Substitutions in a nanobody against bacterial thioredoxin

An aspartate on one of thioredoxin's helices lay at the heart of the modelled site, its charged side chain beside a patch of aromatic and aliphatic residues. All structures and outcomes here came from computation, and none from an assay.

Target: MMFFKKKKAKVKAVELTDANFDDIVMAENRPMLIDFWAPWCGPCKVMGPIVDELARELEATAFVAKINVDQNPKLSQHFQIRSIPTFLLVHNQQVVQRFQGMVPKPQLKQLLEELAAHAPVEDEEE

Starting nanobody: QVQLVESGGGLVQVGGSLRLSCVVSGSLFSLSGVGWYRQAPGKRREMVADINYLGSTNYAGSVKGRFTISRDNAKKTSYLQMNNVKPEDTGVYYCRLSLVLEYWGQGTQVTVSS

Numbering is sequential along each chain, rather than by an antibody scheme. That aspartate, Asp22, met the nanobody's CDR3 loop, while CDR1 reached the target's Met26, His78 and Gln93, and CDR2 reached its Phe79 and Arg98. Every substitution was made in the nanobody, on the best design so far.

The first design carried V100S in CDR3, and predicted binding worsened greatly. Val100 had rested against the target's Asp18 and Leu75, with a backbone hydrogen bond to Asp22. Serine offers less nonpolar surface, which may have mattered in this setting, but the variant had no reliable pose to inspect.

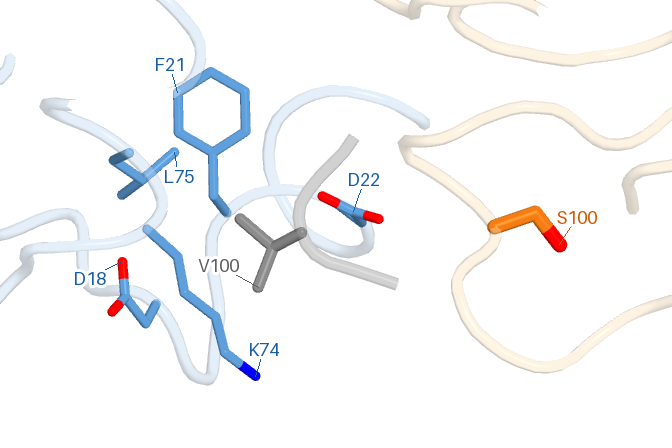
V100S laid onto the earlier pose near target Asp18, Asp22 and Leu75, with the old side chain gray, the new one orange and target residues blue. The close-ups each come from a single predicted structure, whose polar contacts are dashed; the discussion ignores those that don't recur across predictions.

L99F with L101N, both in CDR3, gave what was predicted to be a poorer binder than the starting design. Leu99 had nestled among the target's Phe21, Asp22, His78 and Phe79, and Leu101 had lain against Asp22. The complex could not be modelled with confidence, and neither substitution could be blamed individually.

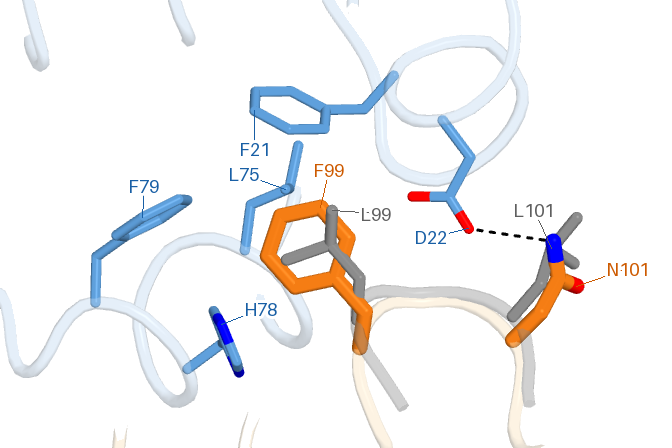
L99F and L101N with target Phe21, Asp22, His78 and Phe79.

L101S alone was a predicted improvement. Ser101 kept the backbone hydrogen bond to the target's Asp22 and replaced leucine's nonpolar contact with another hydrogen bond, although the binder's Tyr53 lost contact with His78. A hydroxyl plausibly suited the carboxylate better than a hydrocarbon did. This became the best design so far.

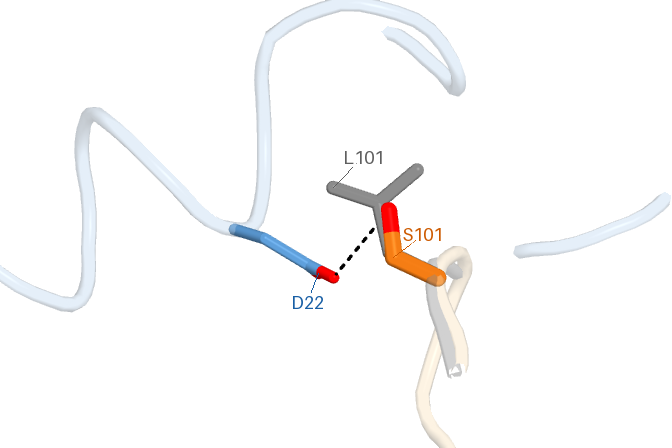
L101S beside target Asp22.

With L99F on its own, predicted binding fell sharply. No dependable pose emerged to replace the fit of Leu99 against the target's Phe21, His78 and Phe79. Phenylalanine is also hydrophobic, so the likely trouble was the size and shape of its rigid ring.

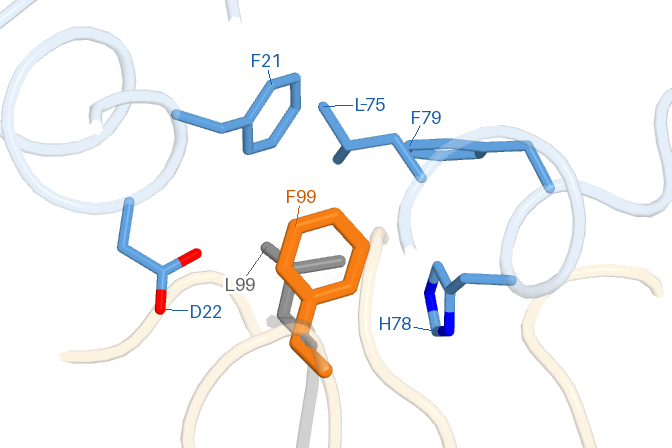
L99F among target Phe21, Leu75, His78 and Phe79.

Y53A in CDR2 was expected to bind far more poorly than the best design so far. Tyr53 had lain against the target's Phe79 and Val95 and hydrogen-bonded to Arg98 and the Phe79 backbone. Alanine's methyl group could hardly span that surface, and the variant's placement was uncertain.

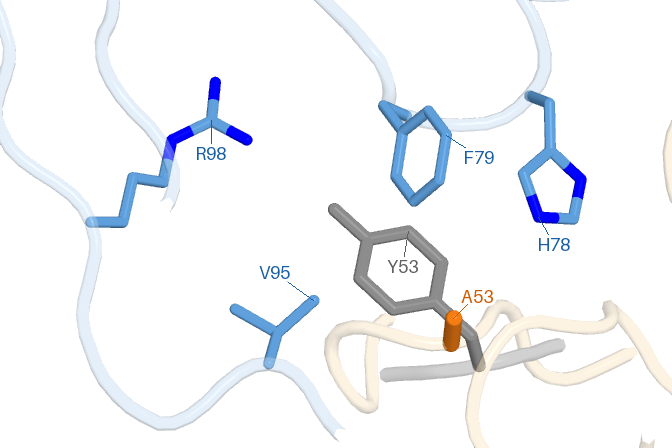
Y53A with target Phe79, Val95 and Arg98.

L28M in CDR1, together with L99K, brought a large predicted impairment. Leu28 had touched the target's Asp22 and Met26, and Leu99 its aromatic patch. Burying a lysine charge there could be costly, but with no trustworthy pose and both positions changed, the cause stayed open.

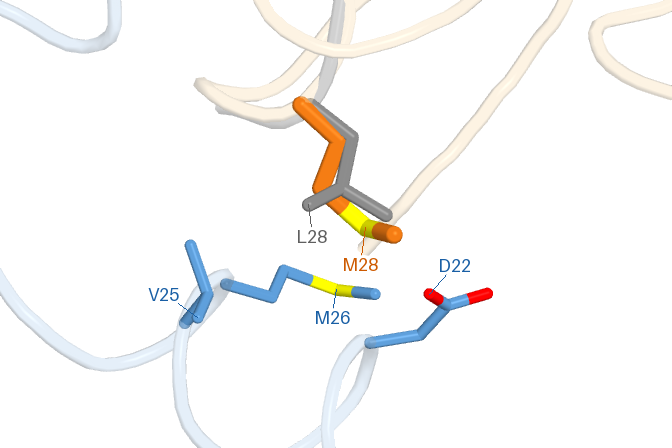
L28M laid onto the earlier pose near target Asp22, Val25 and Met26.

For L28S, the prediction was that binding worsened. Ser28 gave up leucine's contacts with the target's Asp22 and Met26 and instead touched and hydrogen-bonded to Gln93, while the binder's Leu99 lost Phe79. The new polar contact apparently did not repay the lost packing.

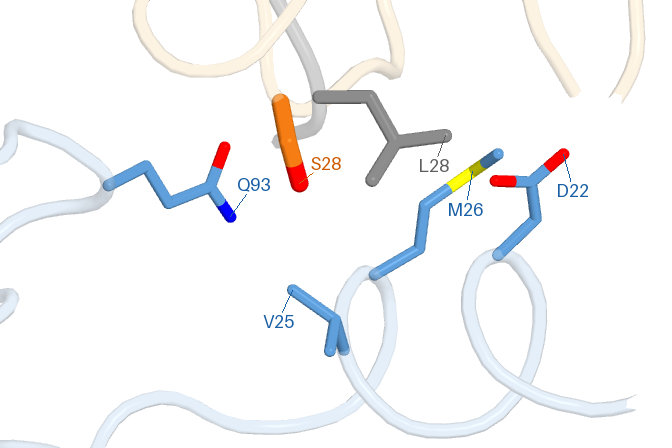
L28S with target Asp22, Met26 and Gln93.

L31V in CDR1 likewise gave a poorer predicted binder than the best design so far. Val31 kept the backbone hydrogen bond to the target's His78 and the contact with Val90, but touched Phe79 instead of Gln93. The shorter side chain, branched close to the backbone, may have filled this space less well.

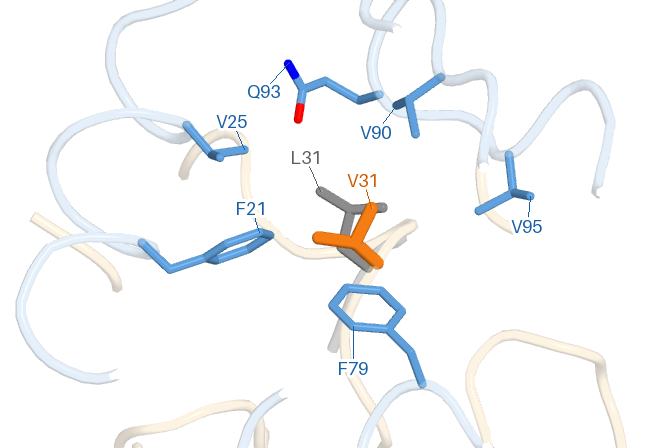
L31V among target Phe79, Val90 and Gln93.

V100N was a severe impairment in the prediction. Asn100 hydrogen-bonded to the target's Asp22 but abandoned valine's contacts with Asp18 and Leu75. The binder's Leu28 gained Phe21 and Gln93, and its Ser98 bonded to His78, yet Leu99 came away from Asp22 and Phe79. The added hydrogen bonds seemed to come at the price of a shifted hydrophobic centre.

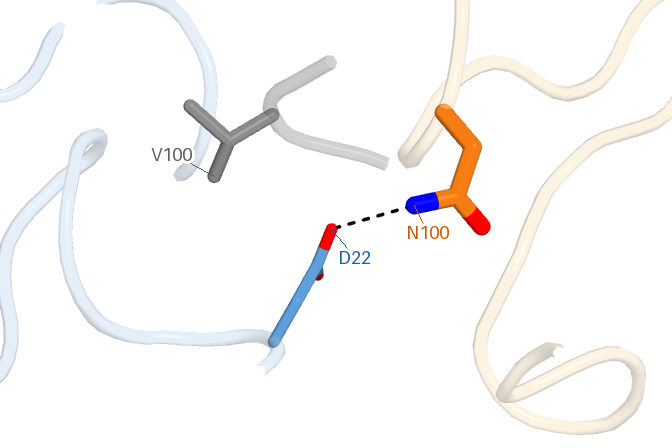
V100N beside target Asp22, with the old binder laid onto the new pose.

When L28P and L31S were combined, computed binding dropped steeply. The leucines had covered the target's Asp22, Met26, Val90 and Gln93, and the variant found no convincing pose. Proline constrains the backbone and serine removes nonpolar bulk, so either could have unsettled CDR1.

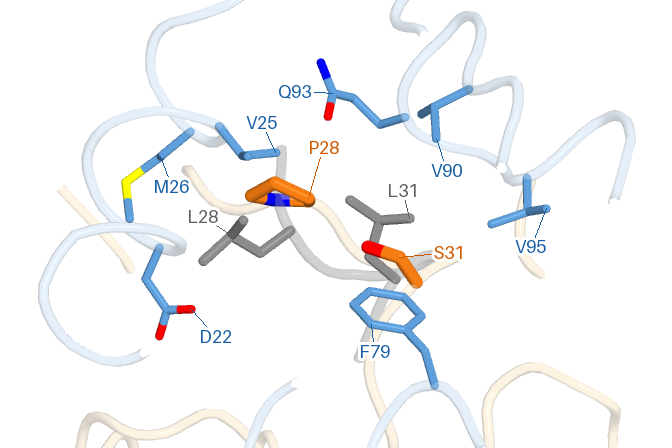
L28P and L31S laid onto the earlier pose near target Met26, Val90 and Gln93.

Y53L was predicted to be a much poorer binder than the best design so far. Leucine could offer neither tyrosine's flat ring to the target's Phe79 and Val95 nor its hydroxyl to Arg98, and the model could not place the variant reliably. Hydrophobicity alone seemed insufficient here.

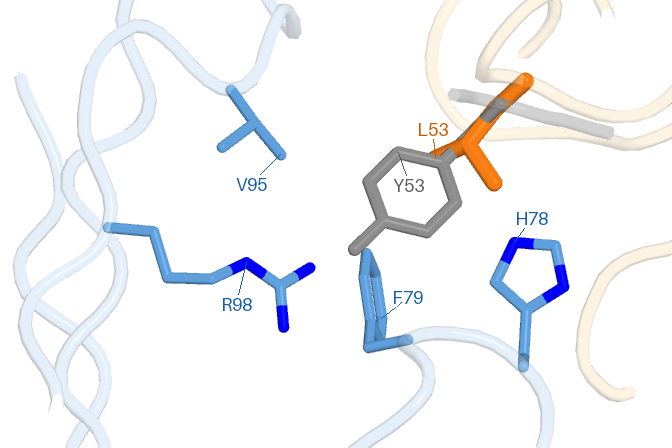
Y53L with target Phe79, Val95 and Arg98.

S27F in CDR1 was a predicted setback. Ser27 had hydrogen-bonded to the backbone of the target's Met26 and touched Gln93, whereas Phe27 only leaned on Met26. The binder's Leu28 traded Asp22 for Gln93, and its Ser30 gained hydrogen bonds to the Gln93 and Gln94 backbone. The ring may have pushed the loop into a less favorable seat.

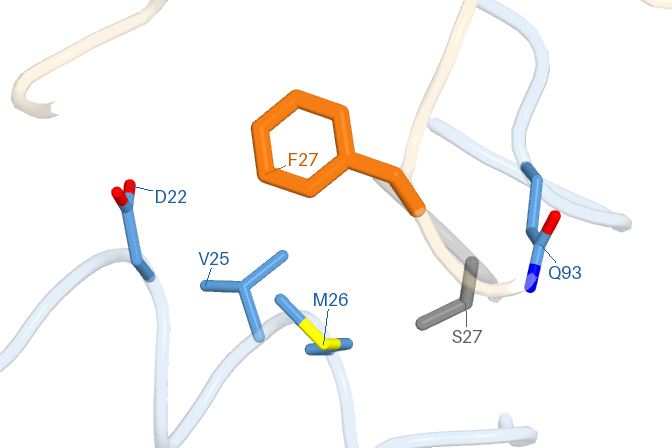
S27F with target Met26 and Gln93.

With S30G in CDR1, predicted binding improved. Ser30 had rested on the target's Gln94, while Gly30 only grazed Gln93 and Gln94. The neighboring Leu31, however, gained a backbone-to-backbone hydrogen bond with Gln93, suggesting that glycine let the loop settle closer. S30G joined L101S in the best design so far.

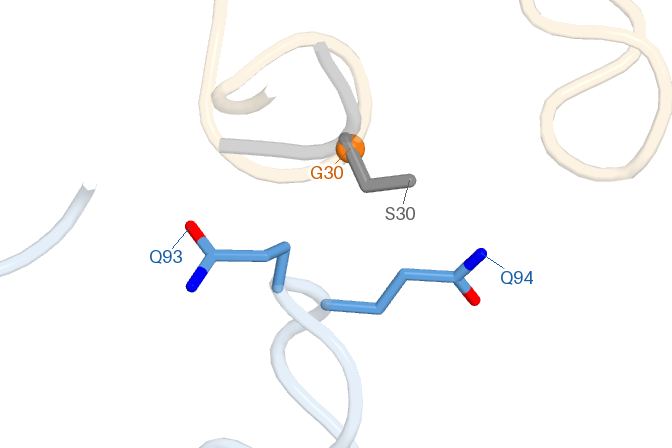
S30G near target Gln93 and Gln94.

L28F with G30Y gave a far weaker predicted binder. Phe28 added the target's Val25 to leucine's contacts, and Tyr30 lay against Gln93 and Gln94. But the binder's Leu31 lost its backbone bond to Gln93, Ser27 lost Gln93, and Leu99 lost Asp22. Together, the rings may have propped the loops away from the surface.

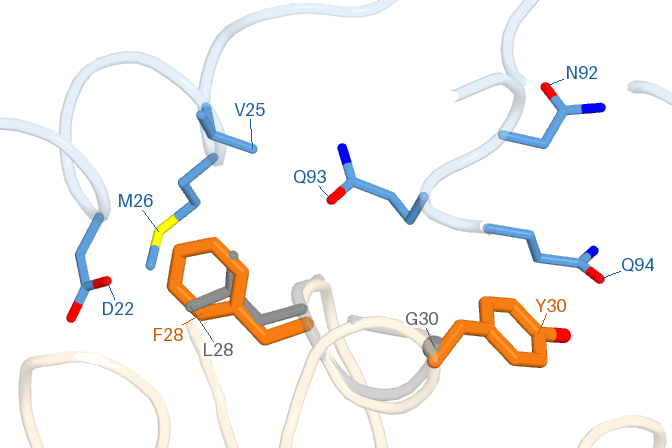
L28F and G30Y with target Val25, Met26, Gln93 and Gln94.

S27N paired with V100S was a predicted gain, and both were carried forward. Asn27 kept its predecessor's contacts with the target's Met26 and Gln93 and restored a hydrogen bond to the Met26 backbone. Ser100 dropped Lys74 but stayed against Asp18 and Leu75, hydrogen-bonding to the Asp18 backbone and, through backbone and side chain, to Asp22. The binder's Ser101 lost its side-chain bond to Asp22. Since V100S had fared badly in the starting design, its effect appeared to depend on the other substitutions, and the credit could not be divided.

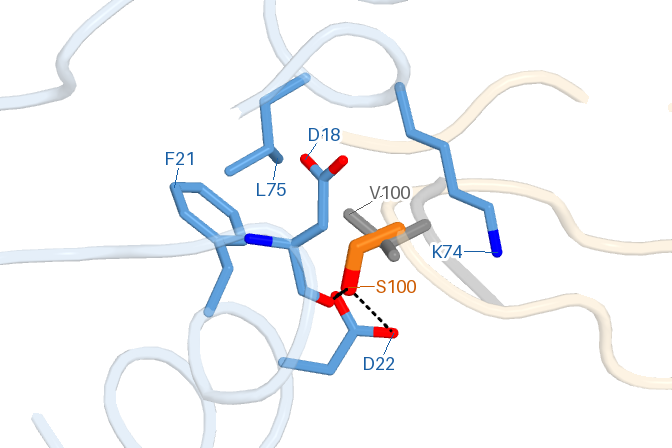
V100S with target Asp18, Asp22, Lys74 and Leu75.

Under Y53F, predicted binding held. Phe53 still lay against the target's Phe79 and Val95, without the hydrogen bonds to Arg98 and the Phe79 backbone. Set beside the alanine and leucine results, this suggested that the ring mattered more than the hydroxyl. Tyr53 was retained.

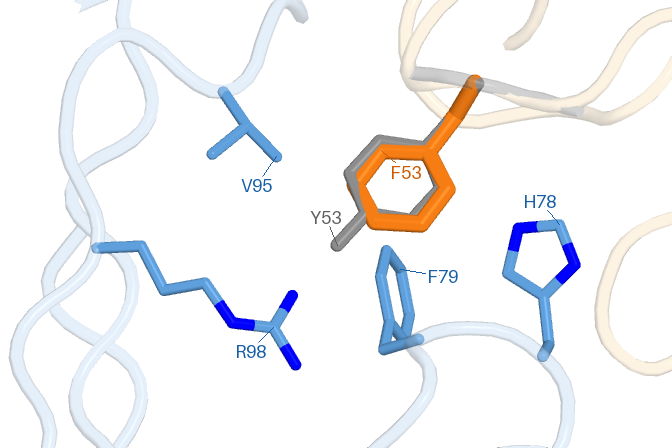
Y53F with target Phe79, Val95 and Arg98.

G26E in CDR1 was expected to bind about as well as the best design so far. Gly26 had made no steady contact. Glu26 reached the target's Met26, but the binder's Asn27 lost both its packing and its hydrogen bond there. The changes seemingly cancelled, and glycine stayed.

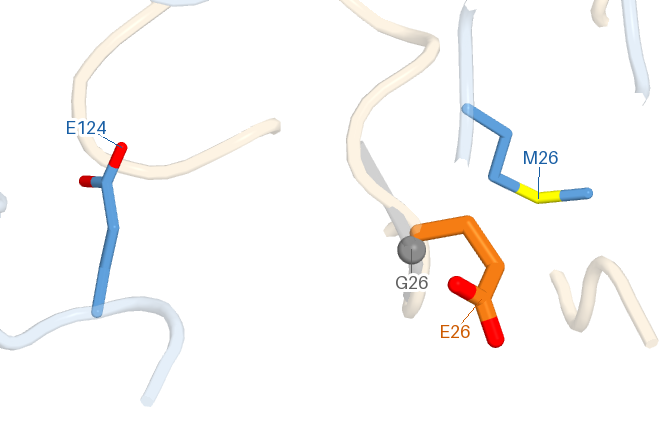
G26E near target Met26 and Glu124.

N27D with S100D was a heavy predicted loss. Asn27 had donated a hydrogen bond to the target's Met26 backbone, and Ser100 to Asp18 and Asp22. Aspartate side chains normally cannot donate, and this acidic surface could repel them. No credible pose remained to separate the two effects.

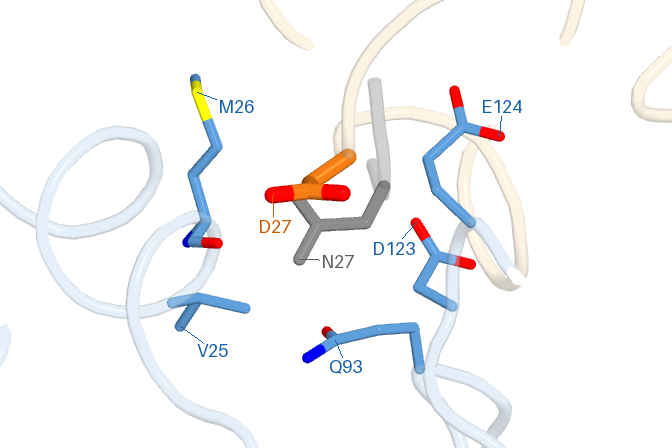
N27D laid onto the earlier pose near target Met26, Gln93, Asp123 and Glu124.

With N27S and L31N, predicted binding worsened greatly, and the pose was again unresolved. Leu31 had lain against the target's Val90, Gln93 and Gln94. Serine had served at position 27 before, so suspicion fell on the polar Asn31, although it was never tested alone.

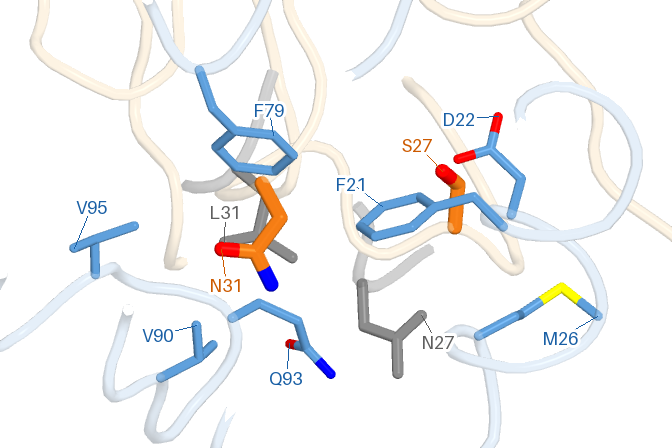
N27S and L31N with target Met26, Phe79, Val90 and Gln93.

The best design overall carried S27N, S30G, V100S and L101S. It had a confidently modelled interface and was predicted to bind far better than the start.

Final nanobody: QVQLVESGGGLVQVGGSLRLSCVVSGNLFGLSGVGWYRQAPGKRREMVADINYLGSTNYAGSVKGRFTISRDNAKKTSYLQMNNVKPEDTGVYYCRLSLSSEYWGQGTQVTVSS

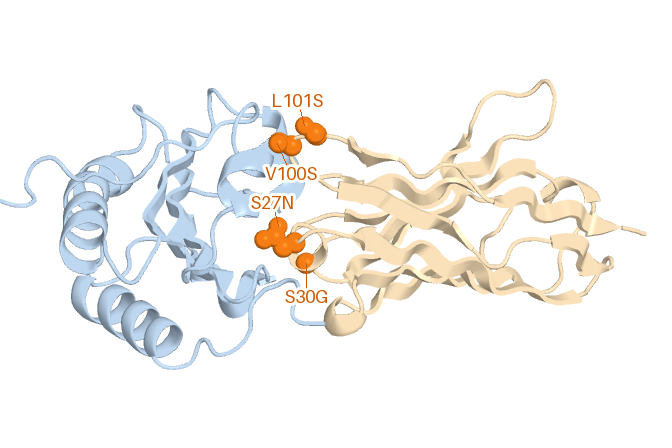
The whole final complex, with the target pale blue, the binder pale orange and side chains that differ from the start as orange spheres.

For this target, the predictions favored a closely fitted hydrophobic centre: binder Leu99 against Phe21, His78 and Phe79, Leu28 against Met26, and Leu31 against Val90. Position 53 needed an aromatic ring over the target's Phe79 and Val95, with the hydroxyl optional.

Around that centre they favored neutral hydrogen-bond donors. Binder Ser100, Ser101 and Tyr103 engaged the target's Asp22, though Ser100 fared well only alongside the other retained substitutions. A small polar residue at position 27 suited the Met26 backbone, and glycine at 30 appeared to let CDR1 approach Gln93.

The predictions disfavored replacing those leucines, removing the ring at 53, crowding CDR1 with aromatics, placing asparagine at 100, and introducing aspartates together at 27 and 100. New contacts tended to be a poor trade when existing ones came apart.